A phenylalanine, set among leucines and contacted by two of the starting binder's helices, is the landmark of this site on ScpB, a subunit of the SMC-Scp complex from Spirochaetia.

Target sequence: MESDKSDLKGLVEALLFLSGEPLKLASIAKSVECEKHEARELLDELILDYQEKNGGFVLKEVAGAYLFVTNEKYSEILAKLFKEKKREQLSRSSLDTLAIIAYKQPITLSEIDEIRGVSSRAMVTSLISKKLVKPVGNKEVPGRPALYGTTKDFLLHFGLNKLSDLPTPVEVKELKFENLDDLIENGQE

Starting minibinder: MSRSGRSREERRREEIEEIKRLMRELIELMGEDSPMTRLVLALYAKGMSRPNAISLIRWILDDLR

This is the structural model for those sequences.
């Protein structure tokens, strides 16, 4: 009976960990097959246990739902670490997407997707948040999808005075990498 | 015997060597066929100054790291 209660507490803990989303009290009680007041008692105990442990994460209640979150004392370092890792992953795809927009602007998401062969919505959203890309109008086709282009901040980072200073798509496509060192030494003539 | 710091030609050579190093790292991380790699190289070939090229490539690499 008491071991059953301890097992039930562990099951609630595991359910919250596995869910990764806020779970309502009623859903928790139903899933572990106990009364709502019993689930609440177990959840209140878990909240206190994790607060007292003061470890990597805590159990939080928000609007009648429960979820594990990281301890706030680590939020700055964790945000930096995960931002850097996520930034690196998105930055490769985002950087290539930025270059495509630079050459092909004004351009729609579906046109970017065709060039990249994969969905680009997350990349474009990231580039907008970094103020490198902006909507510049709508294409006059059914659905009137948004057109995207680069910003003044893009020009500043790339050392350009205006968009016409960008190389043409033909110039980029015709680049040869056979003698990169020679190009770097001589390419400034 | 030089009475001042590095000569103009020494700075130019150092900049070229730094661009080579940075561009090789960019190619290693992004690939030769990357639209961004090709854009950076085309800008340099079209006359981007060496200090600006160094700053741009470093800015890109910082996002990758």
């Amino acid at each position: 009976m008491e071991s059953d209660k301890s097992d039930l507490k562990g099951l609630v803990e595991a359910l919250l960990f596995l869910s990764g989303e806020p779970l309502k009290l009623a859903s928790i009680a139903k899933s572990v097959e106990c009364e709502k007041h019993e689930a609440r008692e177990l959840l209140d105990e878990l909240i206190l246990d994790y607060q007292e442990k003061n470890g990597g994460f805590v159990l939080k209640e928000v609007a009648g739902a429960y979820l594990f979150v990281t301890n706030e004392k680590y939020s700055e370092i964790l945000a930096k670490l995960f931002k850097e890792k996520k930034r690196e992953q998105l930055s490769r795809s985002s950087l290539d997407t930025l270059a495509i927009i630079a050459y092909k602007q004004p351009i729609t998401l579906s046109e970017i997707d065709e060039i990249r062969g994969v969905s680009s919505r997350a990349m474009v959203t990231s580039l907008i948040s970094k103020k490198l890309v902006k909507p510049v109008g709508n294409k006059e086709v059914p659905g009137r999808p948004a057109l995207y282009g680069t910003t003044k901040d893009f020009l500043l980072h790339f050392g350009l005075n205006k968009l016409s200073d960008l190389p043409t798509p033909v110039e980029v496509k015709e680049l040869k990498f056979e003698n990169l060192d020679d190009l770097i030494e001589n390419g400034q003539e | 015997m030089s009475r001042s710091g590095r000569s103009r030609e020494e700075r130019r050579r150092e900049e070229i060597e730094e661009i080579k190093r940075l561009m090789r790292e960019l190619i290693e991380l992004m690939g030769e066929d990357s639209p961004m790699t090709r854009l950076v190289l085309a800008l340099y070939a079209k006359g981007m100054s060496r200090p600006n090229a160094i700053s741009l490539i470093r800015w890109i690499l910082d996002d990758l790291r």

Every structure and binding effect here is computed, not measured. Residues numbered up to 65 belong to the three-helix binder, and all higher numbers to the target. Each round mutates the parent sequence, the best design so far, and only improvements carry forward.

## Round 1

Problem: The binder's loop residue Ser34 hydrogen-bonds to the target's Asp96. Is S34E predicted to be neutral for binding?

Solution: No, it is predicted to be detrimental. Glu34 still touches Asp96 but loses the hydrogen bond, and the two negative charges probably repel.

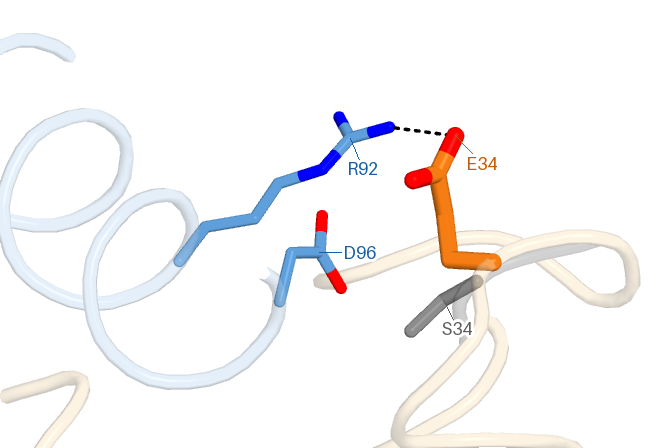
S34E beside the target's Arg92 and Asp96, with the old side chain gray, the new one orange and target residues blue. These views use one predicted model apiece and draw its polar contacts as dashes; some don't hold up in repeat predictions, and the text doesn't count them.

## Round 2

Problem: Ile27 on helix 1 touches Phe177, while Leu39 on helix 2 meets Ala99, Tyr103, Phe158 and Pro167. Which prediction fits I27L/L39F: beneficial, detrimental or neutral?

Solution: Neutral. Leu27 keeps Phe177, and Phe39 also reaches Ala102, Phe154 and Leu166. This hydrophobic pocket apparently accepts a ring, though contacts lost along helix 3 may offset any gain.

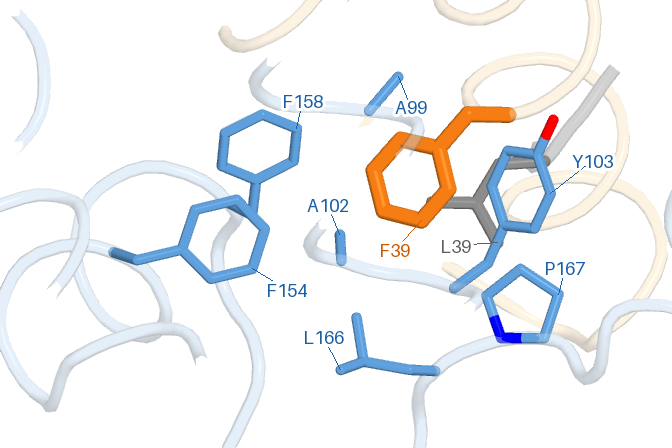
L39F among the target's Ala102, Tyr103, Phe154 and Phe158.

## Round 3

Problem: Leu39 occupies that pocket, and the loop's Met48 makes a backbone hydrogen bond to Gln188. Is L39M/M48T expected to keep, gain or lose binding?

Solution: Likely to keep it. Met39 trades Pro167 for Leu166 and remains suitably nonpolar. Thr48 preserves the backbone bond, which presumably needs no particular side chain.

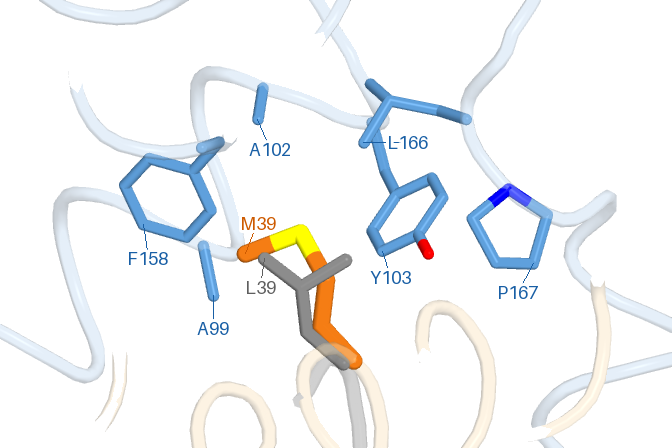
L39M among the target's Ala99, Tyr103, Phe158 and Leu166.

## Round 4

Problem: Lys20 on helix 1 pairs with Glu185. On helix 2, Arg38 hydrogen-bonds to the backbones of Val172 and Leu175, and Leu43 touches Phe158, Leu160 and Pro167. How would K20E/R38Y/L43Q fare against the parent sequence?

Solution: Far worse in the prediction, with no reliable placement on the target. Charge repulsion at Glu185 and loss of the arginine's bonds are plausible causes, but neither is isolated.

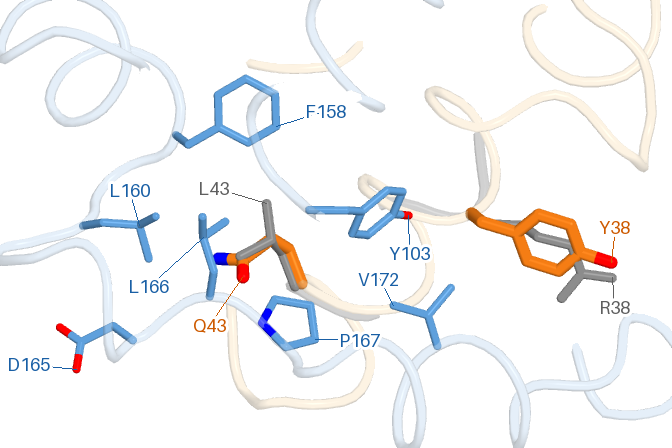
R38Y and L43Q with the target's Phe158, Pro167 and Val172.

## Round 5

Problem: Arg24 on helix 1 forms a salt bridge with Asp181. Is the predicted effect of R24L on affinity positive, negative or null?

Solution: Null. Leu24 makes no lasting target contact, while Tyr44 and Ala45 settle against Leu183. The bridge seems dispensable.

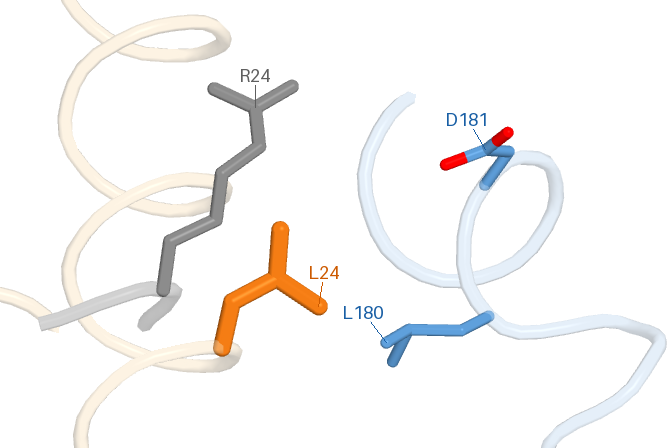
R24L beside the target's Leu180 and Asp181.

## Round 6

Problem: Lys20 pairs with Glu185, the loop's Glu32 rests against Phe177, and Leu39 sits by Tyr103. True or false: K20Q/E32L/L39W strengthens predicted binding?

Solution: False; modelled binding is far weaker, and no trustworthy complex emerges. Tryptophan may overfill the pocket, and glutamine cannot keep the salt bridge, but their effects cannot be separated.

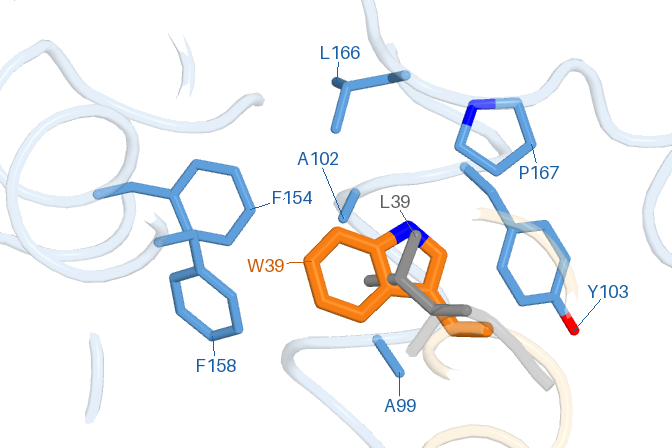
L39W among the target's Ala99, Tyr103, Phe154 and Phe158.

## Round 7

Problem: On helix 2, Leu39 fills its pocket and Tyr44 hydrogen-bonds to Ile184 and Gln188. Arg50 on helix 3 grazes Gln188. Is L39E/Y44H/R50N predicted to be neutral?

Solution: No, strongly detrimental, and the binder's position becomes uncertain. Burying a glutamate among nonpolar residues is a likely cost, although the other mutations may contribute.

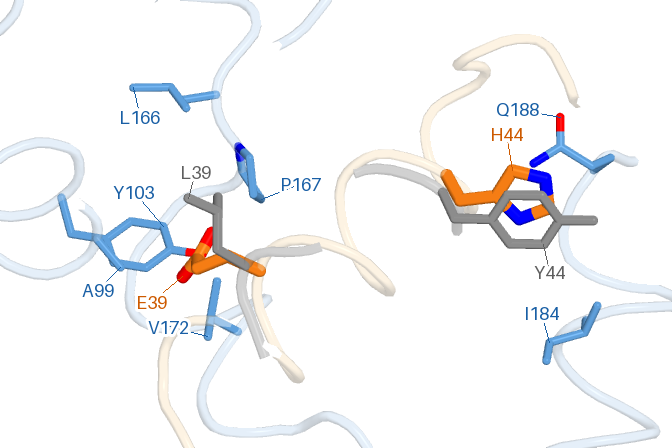
L39E and Y44H, laid onto the earlier design's pose, with the target's Tyr103, Ile184 and Gln188.

## Round 8

Problem: Leu43 and helix 3's Leu56 both touch Phe158. Lys46 on helix 2 bonds to Leu166's backbone and pairs with Glu171. Which prediction fits L43H/K46L/L56E: beneficial, detrimental or neutral?

Solution: Detrimental. His43 and Glu56 keep the old neighbours, but Leu46 loses both polar bonds. That loss, or the new charge against Phe158, could explain the decline.

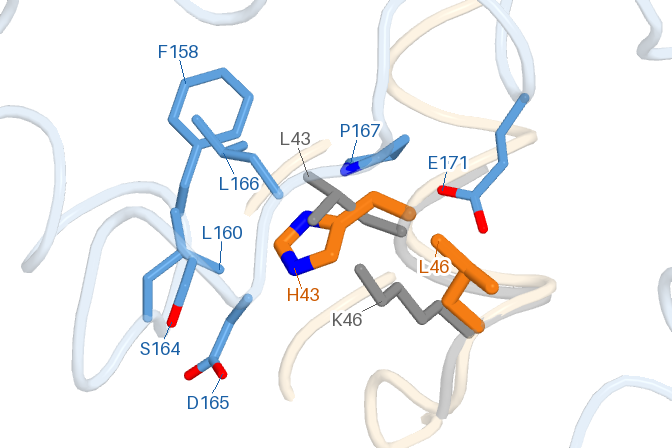
L43H and K46L with the target's Phe158, Pro167 and Glu171.

## Round 9

Problem: Met23 on helix 1 lies against Leu180 and Ile184, and Leu43 against Phe158, Leu160 and Pro167. Should we expect M23Q/L43D to keep, gain or lose binding?

Solution: A large loss is expected, with no dependable binding arrangement. Two hydrophobic patches are offered polar partners, and stripping water from aspartate is probably especially costly.

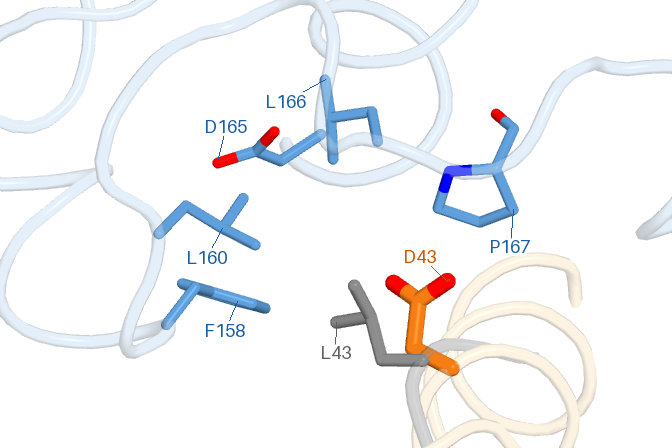
L43D, laid onto the earlier design's pose, with the target's Phe158, Leu160 and Pro167.

## Round 10

Problem: Lys20 and Lys46 pair with Glu185 and Glu171 respectively, and Leu64 on helix 3 touches Ser91 and Leu95. How would K20R/K46R/L64V compare with the parent sequence?

Solution: It is predicted to be on par. The arginines keep those bridges, suggesting that either positive side chain serves. Arg20 also takes over the Asp181 bridge from Arg24, and Val64 retains only Leu95.

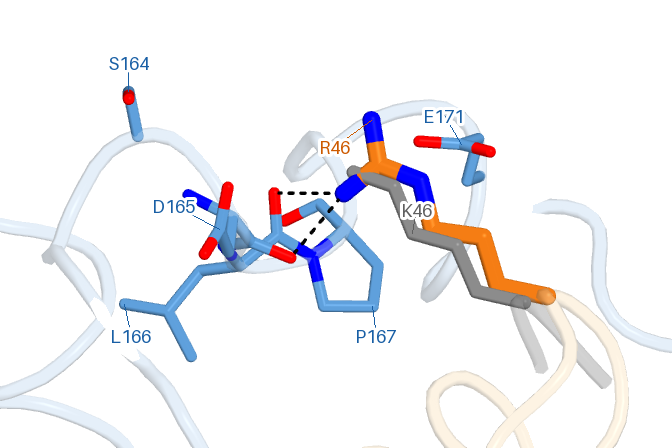
K46R beside the target's Asp165, Leu166 and Glu171.

## Round 11

Problem: Ile27 touches Phe177. Early in helix 2, Pro35 meets Asp96 and Ile100, and Met36 nestles among Leu95, Leu98, Ala99 and Phe158. Is the computed effect of I27V/P35Y/M36I on affinity positive, negative or null?

Solution: Negative. Val27 loses steady contact, Tyr35 trades Asp96 for Ala99, Ile36 keeps only Phe158, and Ser34's hydrogen bond disappears. Branched isoleucine may lack methionine's reach, though any of the three could matter.

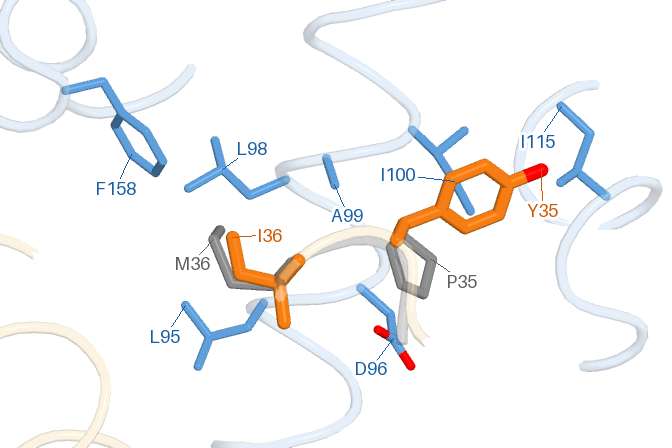
M36I and P35Y with the target's Leu95, Asp96, Ala99 and Phe158.

## Round 12

Problem: Ala45 on helix 2 only brushes Leu183 and Gly187. True or false: A45L strengthens predicted binding?

Solution: True, modelled binding improves. Leu45 rests against both residues, probably filling space that alanine leaves empty. A45L joins the parent sequence.

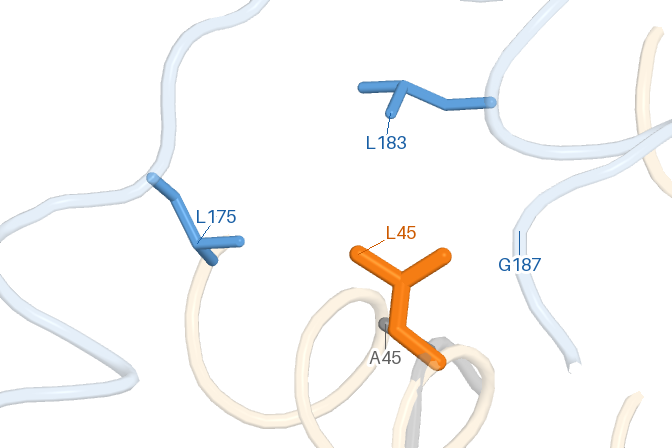
A45L beside the target's Leu175, Leu183 and Gly187.

## Round 13

Problem: Leu43 now touches Phe158 and Pro167, Met48's backbone bonds to Gln188, and Asp63 on helix 3 pairs with Lys130. Is L43Q/M48Q/D63Q predicted to be neutral?

Solution: No, beneficial, and all three carry forward. Gln43 keeps Pro167, Gln48 adds a hydrogen bond to Phe158's backbone, and Gln63 bonds to Leu90's backbone while touching Leu95. Amides seem to suit these accessible backbone groups, though no mutation earns individual credit. L43Q alone therefore probably does not explain round 4.

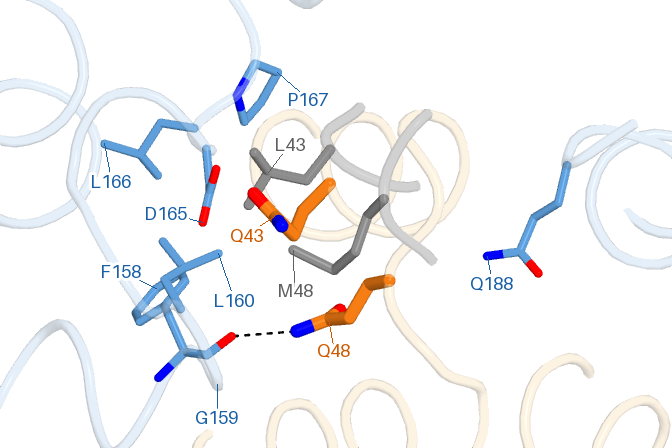
L43Q and M48Q with the target's Phe158, Pro167 and Gln188.

## Round 14

Problem: Gln63 bonds to Leu90 and touches Leu95. Which prediction fits Q63F: beneficial, detrimental or neutral?

Solution: Neutral. Phe63 spreads across Glu88, Gln89, Leu90 and Leu95, and the broader contact perhaps just repays the lost hydrogen bond.

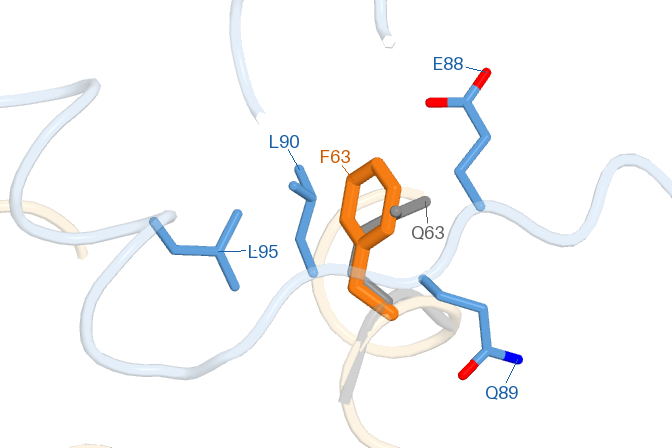
Q63F, with the old binder laid onto the new pose, beside the target's Glu88, Gln89, Leu90 and Leu95.

## Round 15

Problem: Glu32 touches Phe177, Pro35 meets Asp96 and Ile100, and Arg38 bonds to the backbones of Val172, Lys173 and Leu175. Is E32G/P35I/R38Y expected to keep, gain or lose binding?

Solution: Likely to lose some. Gly32 scarcely reaches Phe177, Ile35 touches Ala99 and Ile100, and Tyr38 stays in contact without the arginine's hydrogen bonds. Their loss is a plausible cause, consistent with round 4, but R38Y is not tested alone.

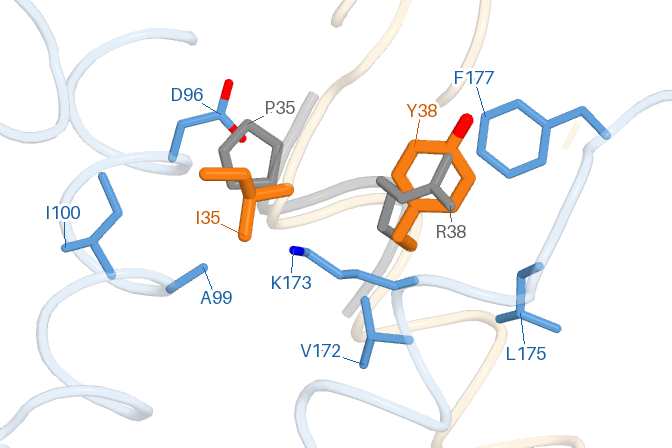
R38Y and P35I with the target's Ile100, Val172, Leu175 and Phe177.

## Round 16

Problem: Glu32 lies against Phe177, and Leu56 against Phe158. Were the binder to carry E32L/L56A, how would it fare?

Solution: It is predicted to beat the parent sequence, and both mutations are kept. Each retains its aromatic partner, while Asn52 gains contact with Gly159 and Ile60 with Phe158. Leucine probably suits a ring better than glutamate does, and alanine may let helix 3 settle closer; either could supply the gain.

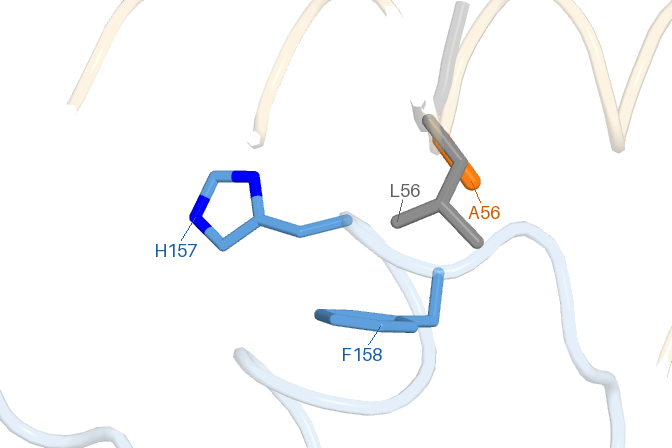
L56A beside the target's His157 and Phe158.

## Round 17

Problem: Ile16 on helix 1 touches Glu185, Leu32 touches Phe177, and Leu45 meets Leu183 and Gly187. Is the predicted effect of I16E/L32F/L45F on affinity positive, negative or null?

Solution: Negative. Phe32 adds Leu175, but Glu16 and Phe45 hold no steady contacts. Glu185 may repel the new acid, and phenylalanine may be too bulky for the space leucine fills.

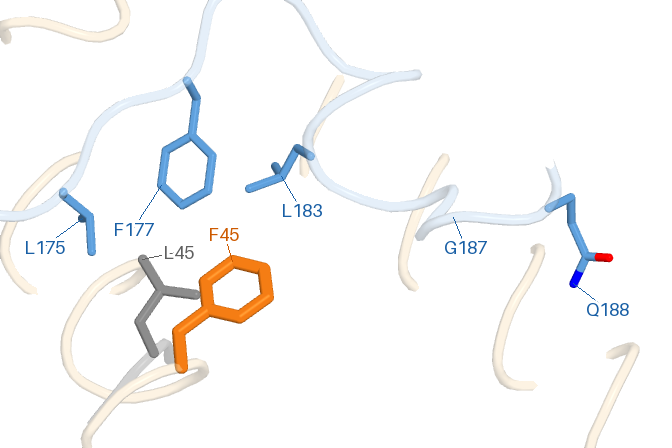
L45F with the target's Leu175, Leu183 and Gly187.

## Round 18

Problem: Arg24 pairs with Asp181, and Ala56 touches Phe158. True or false: R24D/A56P strengthens predicted binding?

Solution: False; computed binding is far weaker. Pro56 still touches Phe158, but Asp24 disengages and other helix 1 contacts vanish. Since R24L is tolerated, repulsion from Asp181 or proline's distortion of helix 3 is a likelier cause than the missing bridge.

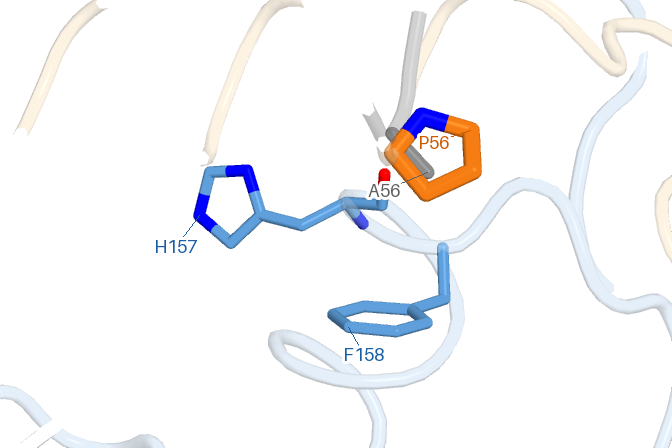
A56P, with the old binder laid onto the new pose, beside the target's His157 and Phe158.

## What the predictions favor

The best design comes from round 16 and carries E32L/L43Q/A45L/M48Q/L56A/D63Q. It is predicted to bind far better than the start, with a confidently modelled interface.

Final sequence: MSRSGRSREERRREEIEEIKRLMRELIELMGLDSPMTRLVLAQYLKGQSRPNAISAIRWILDQLR

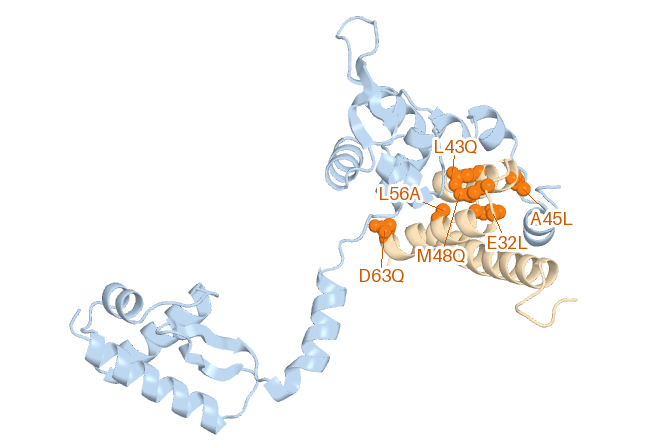
The final complex, with the target pale blue, the binder pale orange and side chains that differ from the start as orange spheres.

The predictions favor a hydrophobic face on helix 2: long, flexible Met36, leucine, methionine or phenylalanine at 39, and Leu45, the one gain traced to a single mutation. Leu32 and small Ala56 together suit the target's Phe177 and Phe158. Met23, Leu41, Tyr44 and Trp59 also carry the modelled interface, though none is tested alone.

Around that core, the predictions favor positive side chains at 20 and 46, Ser34 beside Asp96, and hydrogen bonds to the target's backbone from Arg38 and glutamines at 43, 48 and 63. They disfavor glutamate at 34. Combined mutations also suggest avoiding acids at 16, 20 and 24, which face the target's acidic residues, along with acids against its hydrophobic patches, oversized rings at 39 or 45, and proline within helix 3.